The target is mitogen-activated protein kinase kinase kinase YODA-like, from rosids, and its sequence here may be a single domain: MCAVKEVTLFSDDPKSMESAKQFMQEIHLLSRLQHPNIVQYYGSETVDDKLYIYLEYVSGGSIHKLLREYGQFGELVIRSYTQQILSGLAYLHAKNTLHRDIKGANILVDPNGRVKLADFGMAKHVSLEIITIWYPLYLHLS

The starting design is a minibinder of 91 residues: MKTKKEEEIKEKIYKRIISAIESDKFLSKEEKIKNKKLYARIYSAIGKEDDEDEIVEKISKEFNMDYDTVAYFVEDNKNIVDFMAELAEKQ

The predicted pose of the binder on its target:
């Protein structure tokens, strides 16, 4: 079973074109990420004027939903969720990928307590190439 | 001016991020080293410098990194601190 994210494409509206561009960037970013705390990308397709993104289904729901349902989390649960959120985020940042929308609604938990960062609609890759300007520094050491 | 509670949350998050990087099995050794240095610098700056552009510019020069990349790292870390403070407040 997978989760499906659907986007309607409008080519005659600048805002719709910008939205479609952001979703294509999301697919590109997600397709290169693999981490136990990141929602896994399975594929995408365009059907008519709609773009479909197929993702890992996380049946436990969001932290926001779980807090509303249970009222609060125990200390051990908070530690576990915190550690997993930070692990996923550190991985993203090391891959030059920003989530940019970290909140309880975008953090999912599966039935086994595995935390998944999700909803990369605002995400951005800020560098496709790490430019290292080491050359002047090495030669200047004379 | 940052509150004492925000500073305590920031320090707890920093320690947990460093632990997460060190134990991560999906990052290369080089990525871990760079990531830890970057987080150490960002978290030392959050709450002490008022001008975000100045923070980003200083870190960009220090780490020889593109300005936009650093700006996004700083923004995400501020958002993490805010989210974790919100989560801790509800407990």
């Amino acid at each position: 079973m997978c989760a499906v994210k659907e986007v309607t494409l409008f080519s005659d509206d600048p805002k719709s074109m910008e939205s479609a561009k952001q979703f294509m960037q999301e697919i590109h970013l997600l397709s290169r990420l693999q981490h136990p705390n990141i929602v896994q990308y399975y594929g995408s397709e365009t059907v008519d004027d709609k773009l479909y993104i197929y993702l890992e289904y996380v049946s436990g729901g969001s932290i926001h939903k779980l807090l509303r349902e249970y009222g609060q989390f125990g200390e051990l649960v908070i530690r576990s969720y915190t550690q997993q959120i930070l692990s996923g985020l550190a991985y993203l940042h090391a891959k030059n990928t920003l989530h940019r929308d970290i909140k309880g609604a975008n953090i999912l938990v599966d039935p086994n307590g595995r935390v998944k960062l999700a909803d990369f609609g605002m995400a951005k890759h800020v560098s496709l190439e790490i430019i290292t300007i080491w050359y002047p520094l090495y030669l200047h050491l004379s | 001016m940052k509150t004492k509670k925000e500073e305590e949350i920031k320090e707890k998050i920093y320690k947990r991020i460093i632990s997460a990087i060190e134990s991560d099995k999906f990052l290369s050794k080089e990525e871990k080293i760079k990531n830890k240095k970057l987080y150490a610098r960002i978290y030392s700056a959050i709450g002490k410098e008022d001008d975000e552009d100045e923070i980003v510019e200083k870190i960009s020069k220090e780490f020889n990194m593109d300005y936009d990349t650093v700006a996004y790292f700083v923004e995400d870390n501020k958002n993490i601190v805010d989210f974790m403070a919100e989560l801790a407040e509800k407990q």

The site spans target helices and adjoining loops. At the start, the binder's first helix rests Ile13 and Ile17 on target Leu86, while its second places Tyr39 against target His93. Its fourth helix makes a long run of contacts, from Thr69 on target Val126 to Leu87 on target Phe73. All structures and binding outcomes here are computed, and none is measured.

Each step makes one or two mutations in the parent sequence, meaning the best design so far.

What does K90S do, near the end of the binder's fourth helix?

Result: Predicted binding is about the same, and the parent sequence stays. Lys90 only grazes target Leu67 and Gln72, whereas serine sits against Leu67. The long, charged side chain seems to contribute little here.

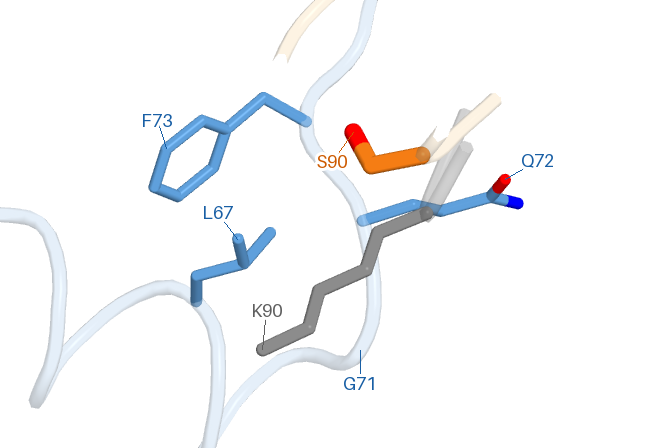
K90S beside target Leu67, Gln72 and Phe73, with the old side chain gray, the new one orange and target residues blue. Throughout, dashed lines are the polar contacts of just the one model drawn; a bond that most other predictions lack is treated as absent in the text.

How does the binder fare with F26K, in the loop after its first helix, and L87V, in its fourth?

Result: It ranks worse. Phe26 originally lies against target His35, Pro36 and Tyr91, and Leu87 against target Phe73, but the variant cannot be placed with confidence. Trading a ring for a charge and shortening a leucine could each spoil nonpolar packing, so either may be responsible.

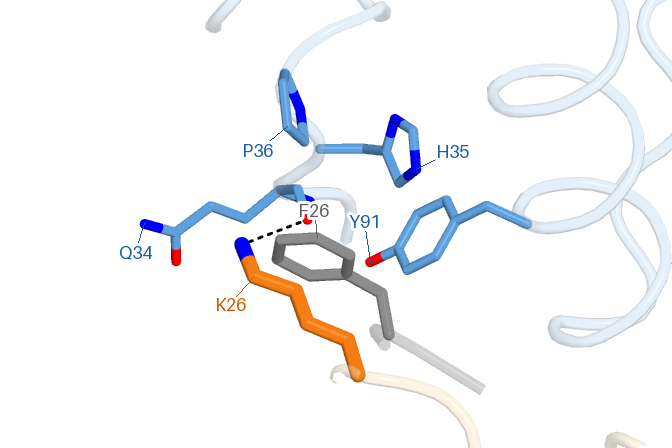
F26K with target His35, Pro36 and Tyr91.

What follows from D68H, early in the fourth helix?

Result: Predicted affinity is essentially unchanged, and the mutation is not kept. Neither aspartate nor histidine holds a contact with the target, which may be why removing the negative charge matters so little.

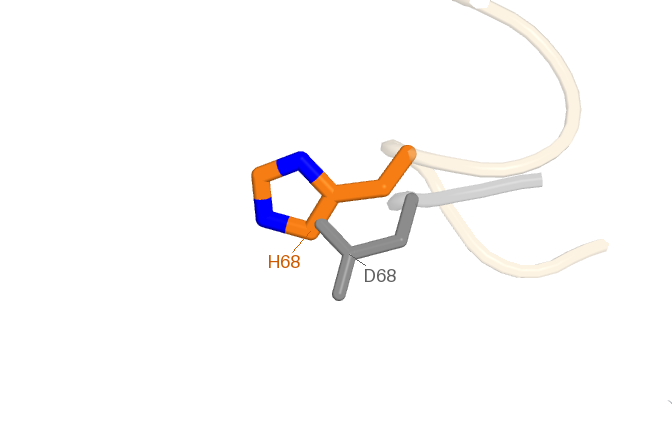
D68H, with no target residue near enough to draw.

Does reversing a charge in the third helix, with E62K, change anything?

Result: Predicted affinity rises, and E62K enters the parent sequence. Neither Glu62 nor Lys62 touches the target consistently, though binder Phe73 gains packing on target Val126. An indirect electrostatic effect is possible, but the contacts at position 62 do not explain the gain.

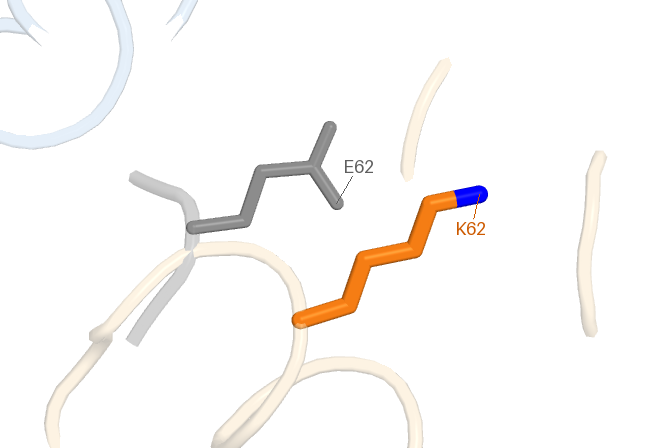
E62K, with no target residue within drawing distance.

What happens with R41Q in the second helix and N64D in the loop after the third?

Result: The variant is expected to be a weaker binder. Arg41 brushes target Ile131 and Trp134, and glutamine loses that touch, while position 64 has no lasting contact either way. Elsewhere, binder Tyr72, Phe73 and Asp76 lose packing on target Lys124, Val126 and Leu98, respectively. Both mutations make the binder more negative, and their effects cannot be separated.

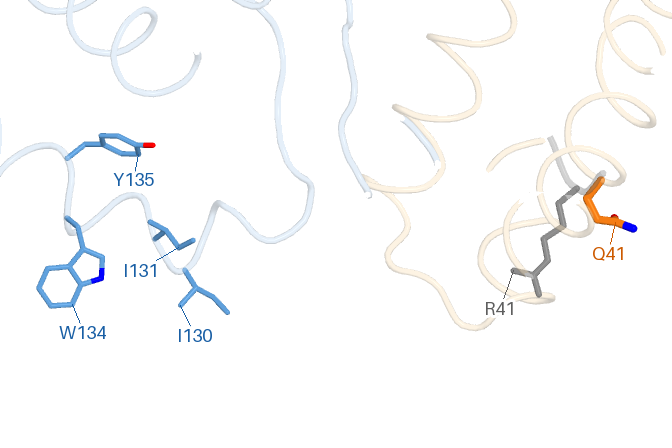
R41Q with target Ile130, Ile131, Trp134 and Tyr135.

How do E75Y and I80K, both in the fourth helix, affect the design?

Result: Predicted binding is far weaker. Glu75 has no regular target partner, but Ile80 packs against target Leu89, and the variant has no reliable binding geometry. Lysine is the likelier cause, since burying a charge against leucine is costly, although neither mutation is tested alone.

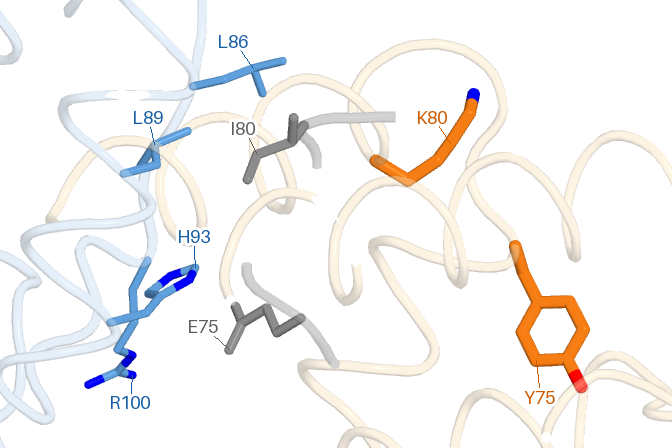
I80K and E75Y with target Leu86, Leu89, His93 and Arg100.

What comes of pairing I17N in the first helix with N35S in the second?

Result: The pair is inferior by the score. In the parent sequence, Ile17 contacts target Leu86, while Asn35 hydrogen-bonds to the backbone of target Ala90 and rests on Ala94. The variant's placement is uncertain. A polar asparagine may suit Leu86 poorly, and serine may be too short to keep the backbone bond.

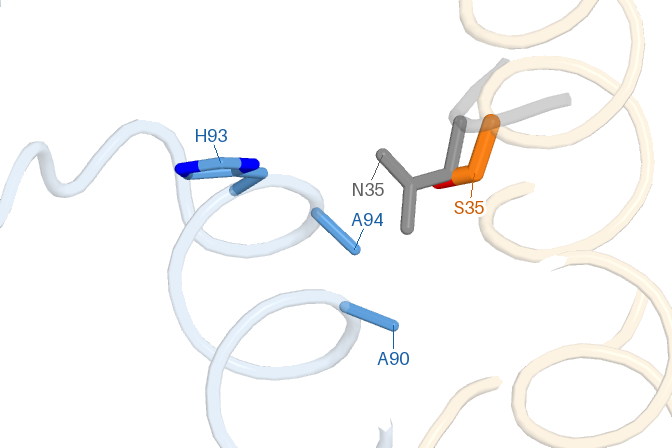
N35S with target Ala90, His93 and Ala94.

What does adding a hydroxyl do in F83Y, on the fourth helix?

Result: Predicted affinity falls. Phe83 nestles among target Ile63, Lys103, Gly104 and Ile107, and with tyrosine there is no dependable model of the complex. This partly nonpolar patch may offer the hydroxyl neither room nor a hydrogen-bond partner.

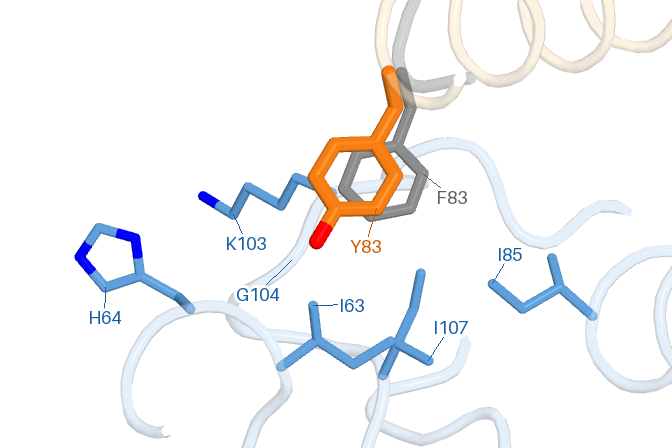
F83Y among target Ile63, Lys103, Gly104 and Ile107.

What if K90S is combined with A88Y, nearby in the fourth helix?

Result: The combination ranks better, and both mutations are carried forward. Ala88 has no persistent contact, whereas the larger tyrosine reaches target Ile78. Ser90 only skims target Leu67, Gln72, Phe73 and Ile78. Because K90S alone is neutral in an earlier parent sequence, the new aromatic packing is the more plausible source of the gain.

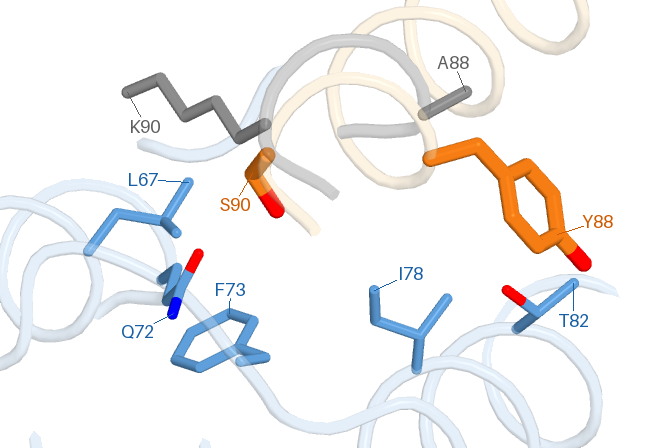
A88Y and K90S with target Leu67, Gln72, Phe73 and Ile78.

How does the design respond to E31R and Y39H in its second helix?

Result: Predicted binding is weaker. Glu31 forms a salt bridge with target Lys95, and arginine pairs with target Glu129 instead. Tyr39 packs against target Ala90 and His93 and hydrogen-bonds to the latter, while the smaller histidine hardly reaches His93. The binder also shifts, taking its Ile17 off target Leu86. The new contacts apparently do not repay those lost.

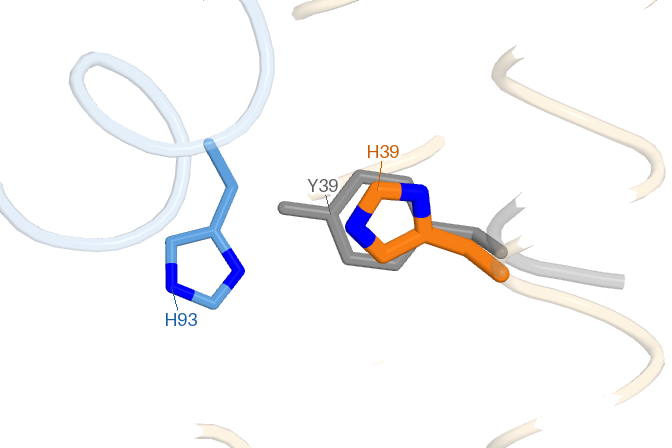
Y39H beside target His93.

What does a hydroxyl do on another ring of the binder's fourth helix, in F73Y?

Result: This is expected to be a stronger binder, and it becomes the parent sequence. Tyrosine keeps the phenylalanine's packing on target His93 and Leu98, also contacts Val126, and hydrogen-bonds to the His93 backbone. The contrast with F83Y suggests that an interface hydroxyl pays when it finds a partner to replace the water it sheds.

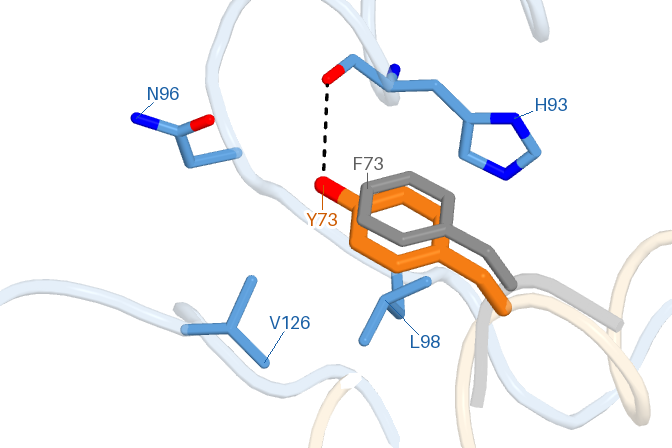
F73Y with target His93, Asn96, Leu98 and Val126.

What is the effect of I13M in the first helix together with N79V in the fourth?

Result: Predicted affinity falls sharply. Methionine touches target Leu86 just as Ile13 does, and valine gains a contact with target Ile102 that Asn79 lacks. Binder Ile80 also reaches Ile102, while Asp76 and Met84 lose packing on target Leu98 and Leu86, respectively. These modest exchanges do not account for so large a drop.

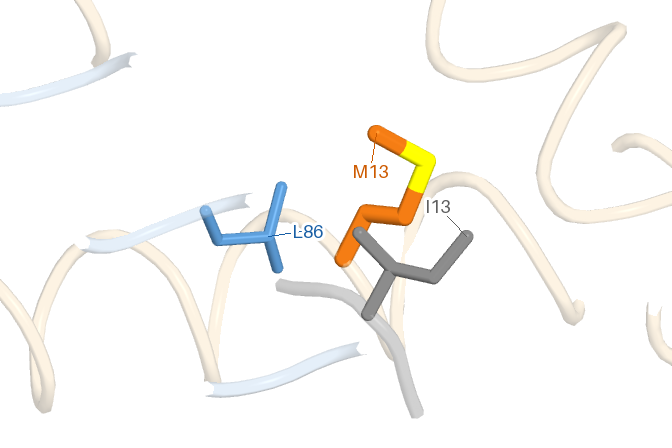
I13M next to target Leu86.

What happens when I17S puts a small polar residue in the first helix?

Result: The design ranks worse. Ile17 leans on target Leu86, but serine finds no steady partner, and binder Tyr39 loses its packing on target Ala90. Binder Ile80 gains a contact with target Ile102, which seems too little to offset the lost nonpolar packing.

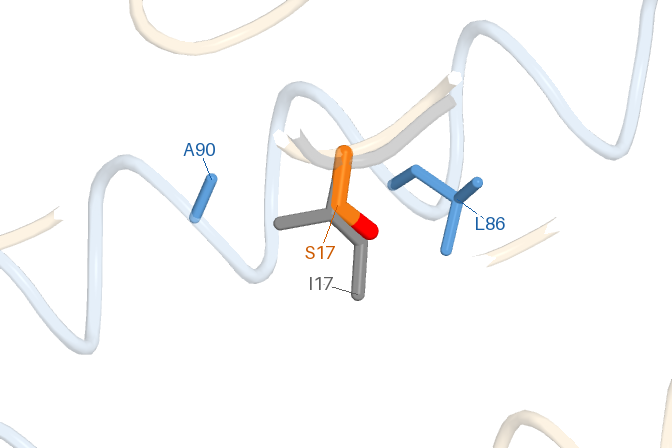
I17S with target Leu86 and Ala90.

How does Q91L, at the binder's C terminus, fare?

Result: Predicted binding is much weaker. Gln91 rests on target Ile78, and leucine keeps that contact while adding target Glu75. A nonpolar side chain may be a poor neighbor for that carboxylate, but the contacts leave the size of the loss unexplained.

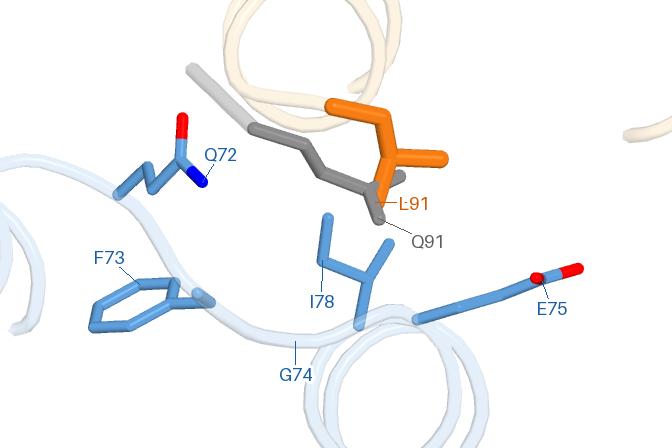
Q91L with target Phe73, Glu75 and Ile78.

And what of Q91Y at that position, accompanied by Y88N?

Result: The variant is far inferior by the score. Asn88 exchanges the tyrosine's packing on target Ile78 for a hydrogen bond to target Thr82, and binder Arg16 gains one to the backbone of target Arg79. Tyr91, like leucine before it, touches target Glu75 as well as Ile78. Losing Gln91 may be the shared problem, though Y88N could also contribute.

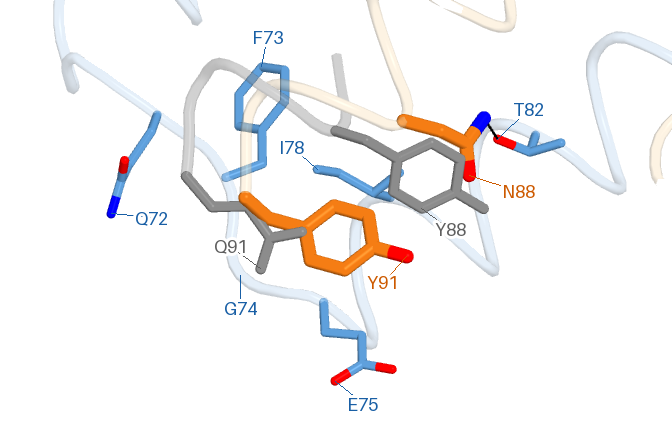
Q91Y and Y88N with target Glu75, Ile78 and Thr82.

What does I17S do alongside T69D, early in the fourth helix?

Result: Predicted affinity rises, and both mutations join the parent sequence. Asp69 keeps the threonine's contact with target Val126 and adds a salt bridge to target Lys124. The binder shifts, and Ser17 packs against and hydrogen-bonds to target His93, where Ile17 lay on Leu86. Binder Asn35 gains a hydrogen bond to target Asn96, and binder Arg16 escapes the like charge of target Arg79.

Since I17S alone ranks worse in the same parent sequence, T69D makes the difference, perhaps by favoring a placement in which serine has a partner. Whether T69D needs the serine is untested.

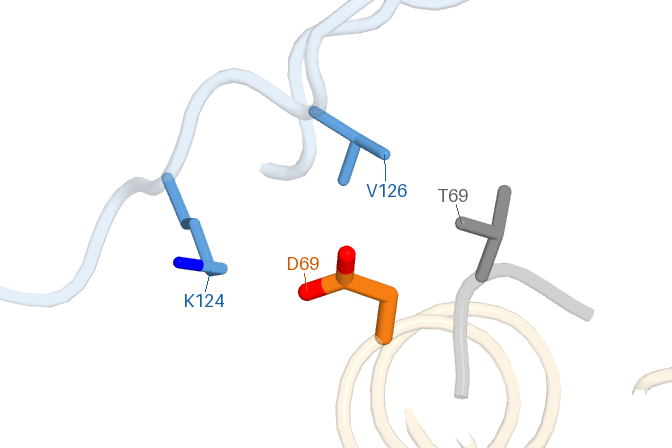
T69D with target Lys124 and Val126.

What follows when Y72L replaces a ring in the fourth helix with a branched side chain?

Result: The variant is expected to bind more weakly. Tyr72 lies against target Arg100 and Lys124, while leucine keeps Lys124 but swaps Arg100 for Leu98. The binder moves, its Ser17 loses target His93, and its Arg16 again approaches target Arg79. Aromatic rings pack well against long, positively charged side chains, so this one may help hold the binder in position.

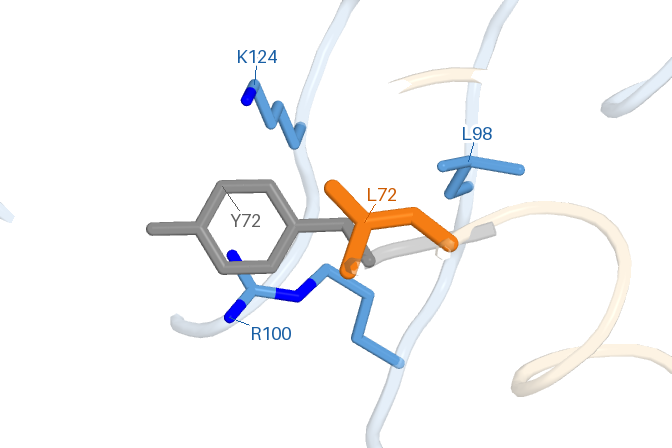
Y72L with target Leu98, Arg100 and Lys124.

The best design overall carries I17S, E62K, T69D, F73Y, A88Y and K90S. It ranks far better than the start, and its interface is predicted with confidence.

Its sequence is: MKTKKEEEIKEKIYKRSISAIESDKFLSKEEKIKNKKLYARIYSAIGKEDDEDEIVEKISKKFNMDYDDVAYYVEDNKNIVDFMAELYESQ

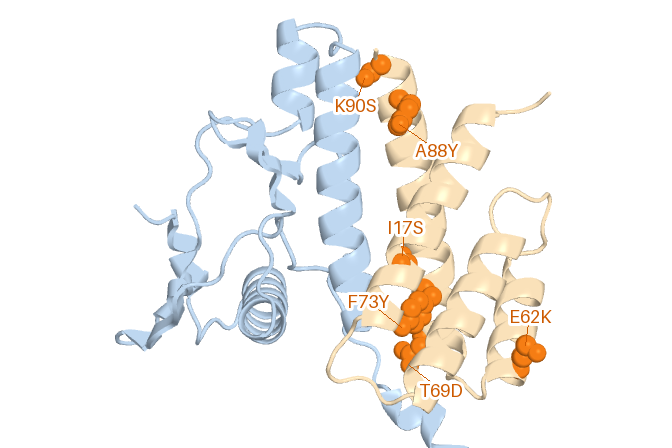
The whole final complex, with the target pale blue, the binder pale orange and the side chains that differ from the start as orange spheres.

For this target, the predictions favor a fourth helix whose chemistry changes along its length. At one end, an acid at position 69 pairs with target Lys124, a ring at 72 lies on target Arg100 and Lys124, and tyrosine at 73 covers target Leu98 and Val126. In the middle, polar Asp76 and Asn79 hydrogen-bond to the target backbone at Arg100 and Ile102. Nonpolar side chains follow: Ile80 on target Leu89 and Ile102, Phe83 on target Gly104 and Ile107, Met84 on target Ile85 and Leu86, and Leu87 on target Phe73 and Ile78. Glutamine is the best residue tried at position 91.

The first two helices add Ile13 on target Leu86, Asn35 on target Asn96 and Tyr39 on target His93. Serine at binder position 17 is favored only in the company of Asp69. Lys62 helps without a direct contact. Tyr88's packing and Tyr73's hydrogen bond accompany gains but are absent from the final model, so neither is clearly required.

The predictions disfavor a hydroxyl on binder Phe83, leucine at 72 or 91, and serine at 17 on its own. Less certainly, because the mutations come in pairs, they also argue against lysine at nonpolar positions 26 and 80, smaller side chains at 35, 39 and 87, and the combinations of I13M with N79V and Y88N with Q91Y.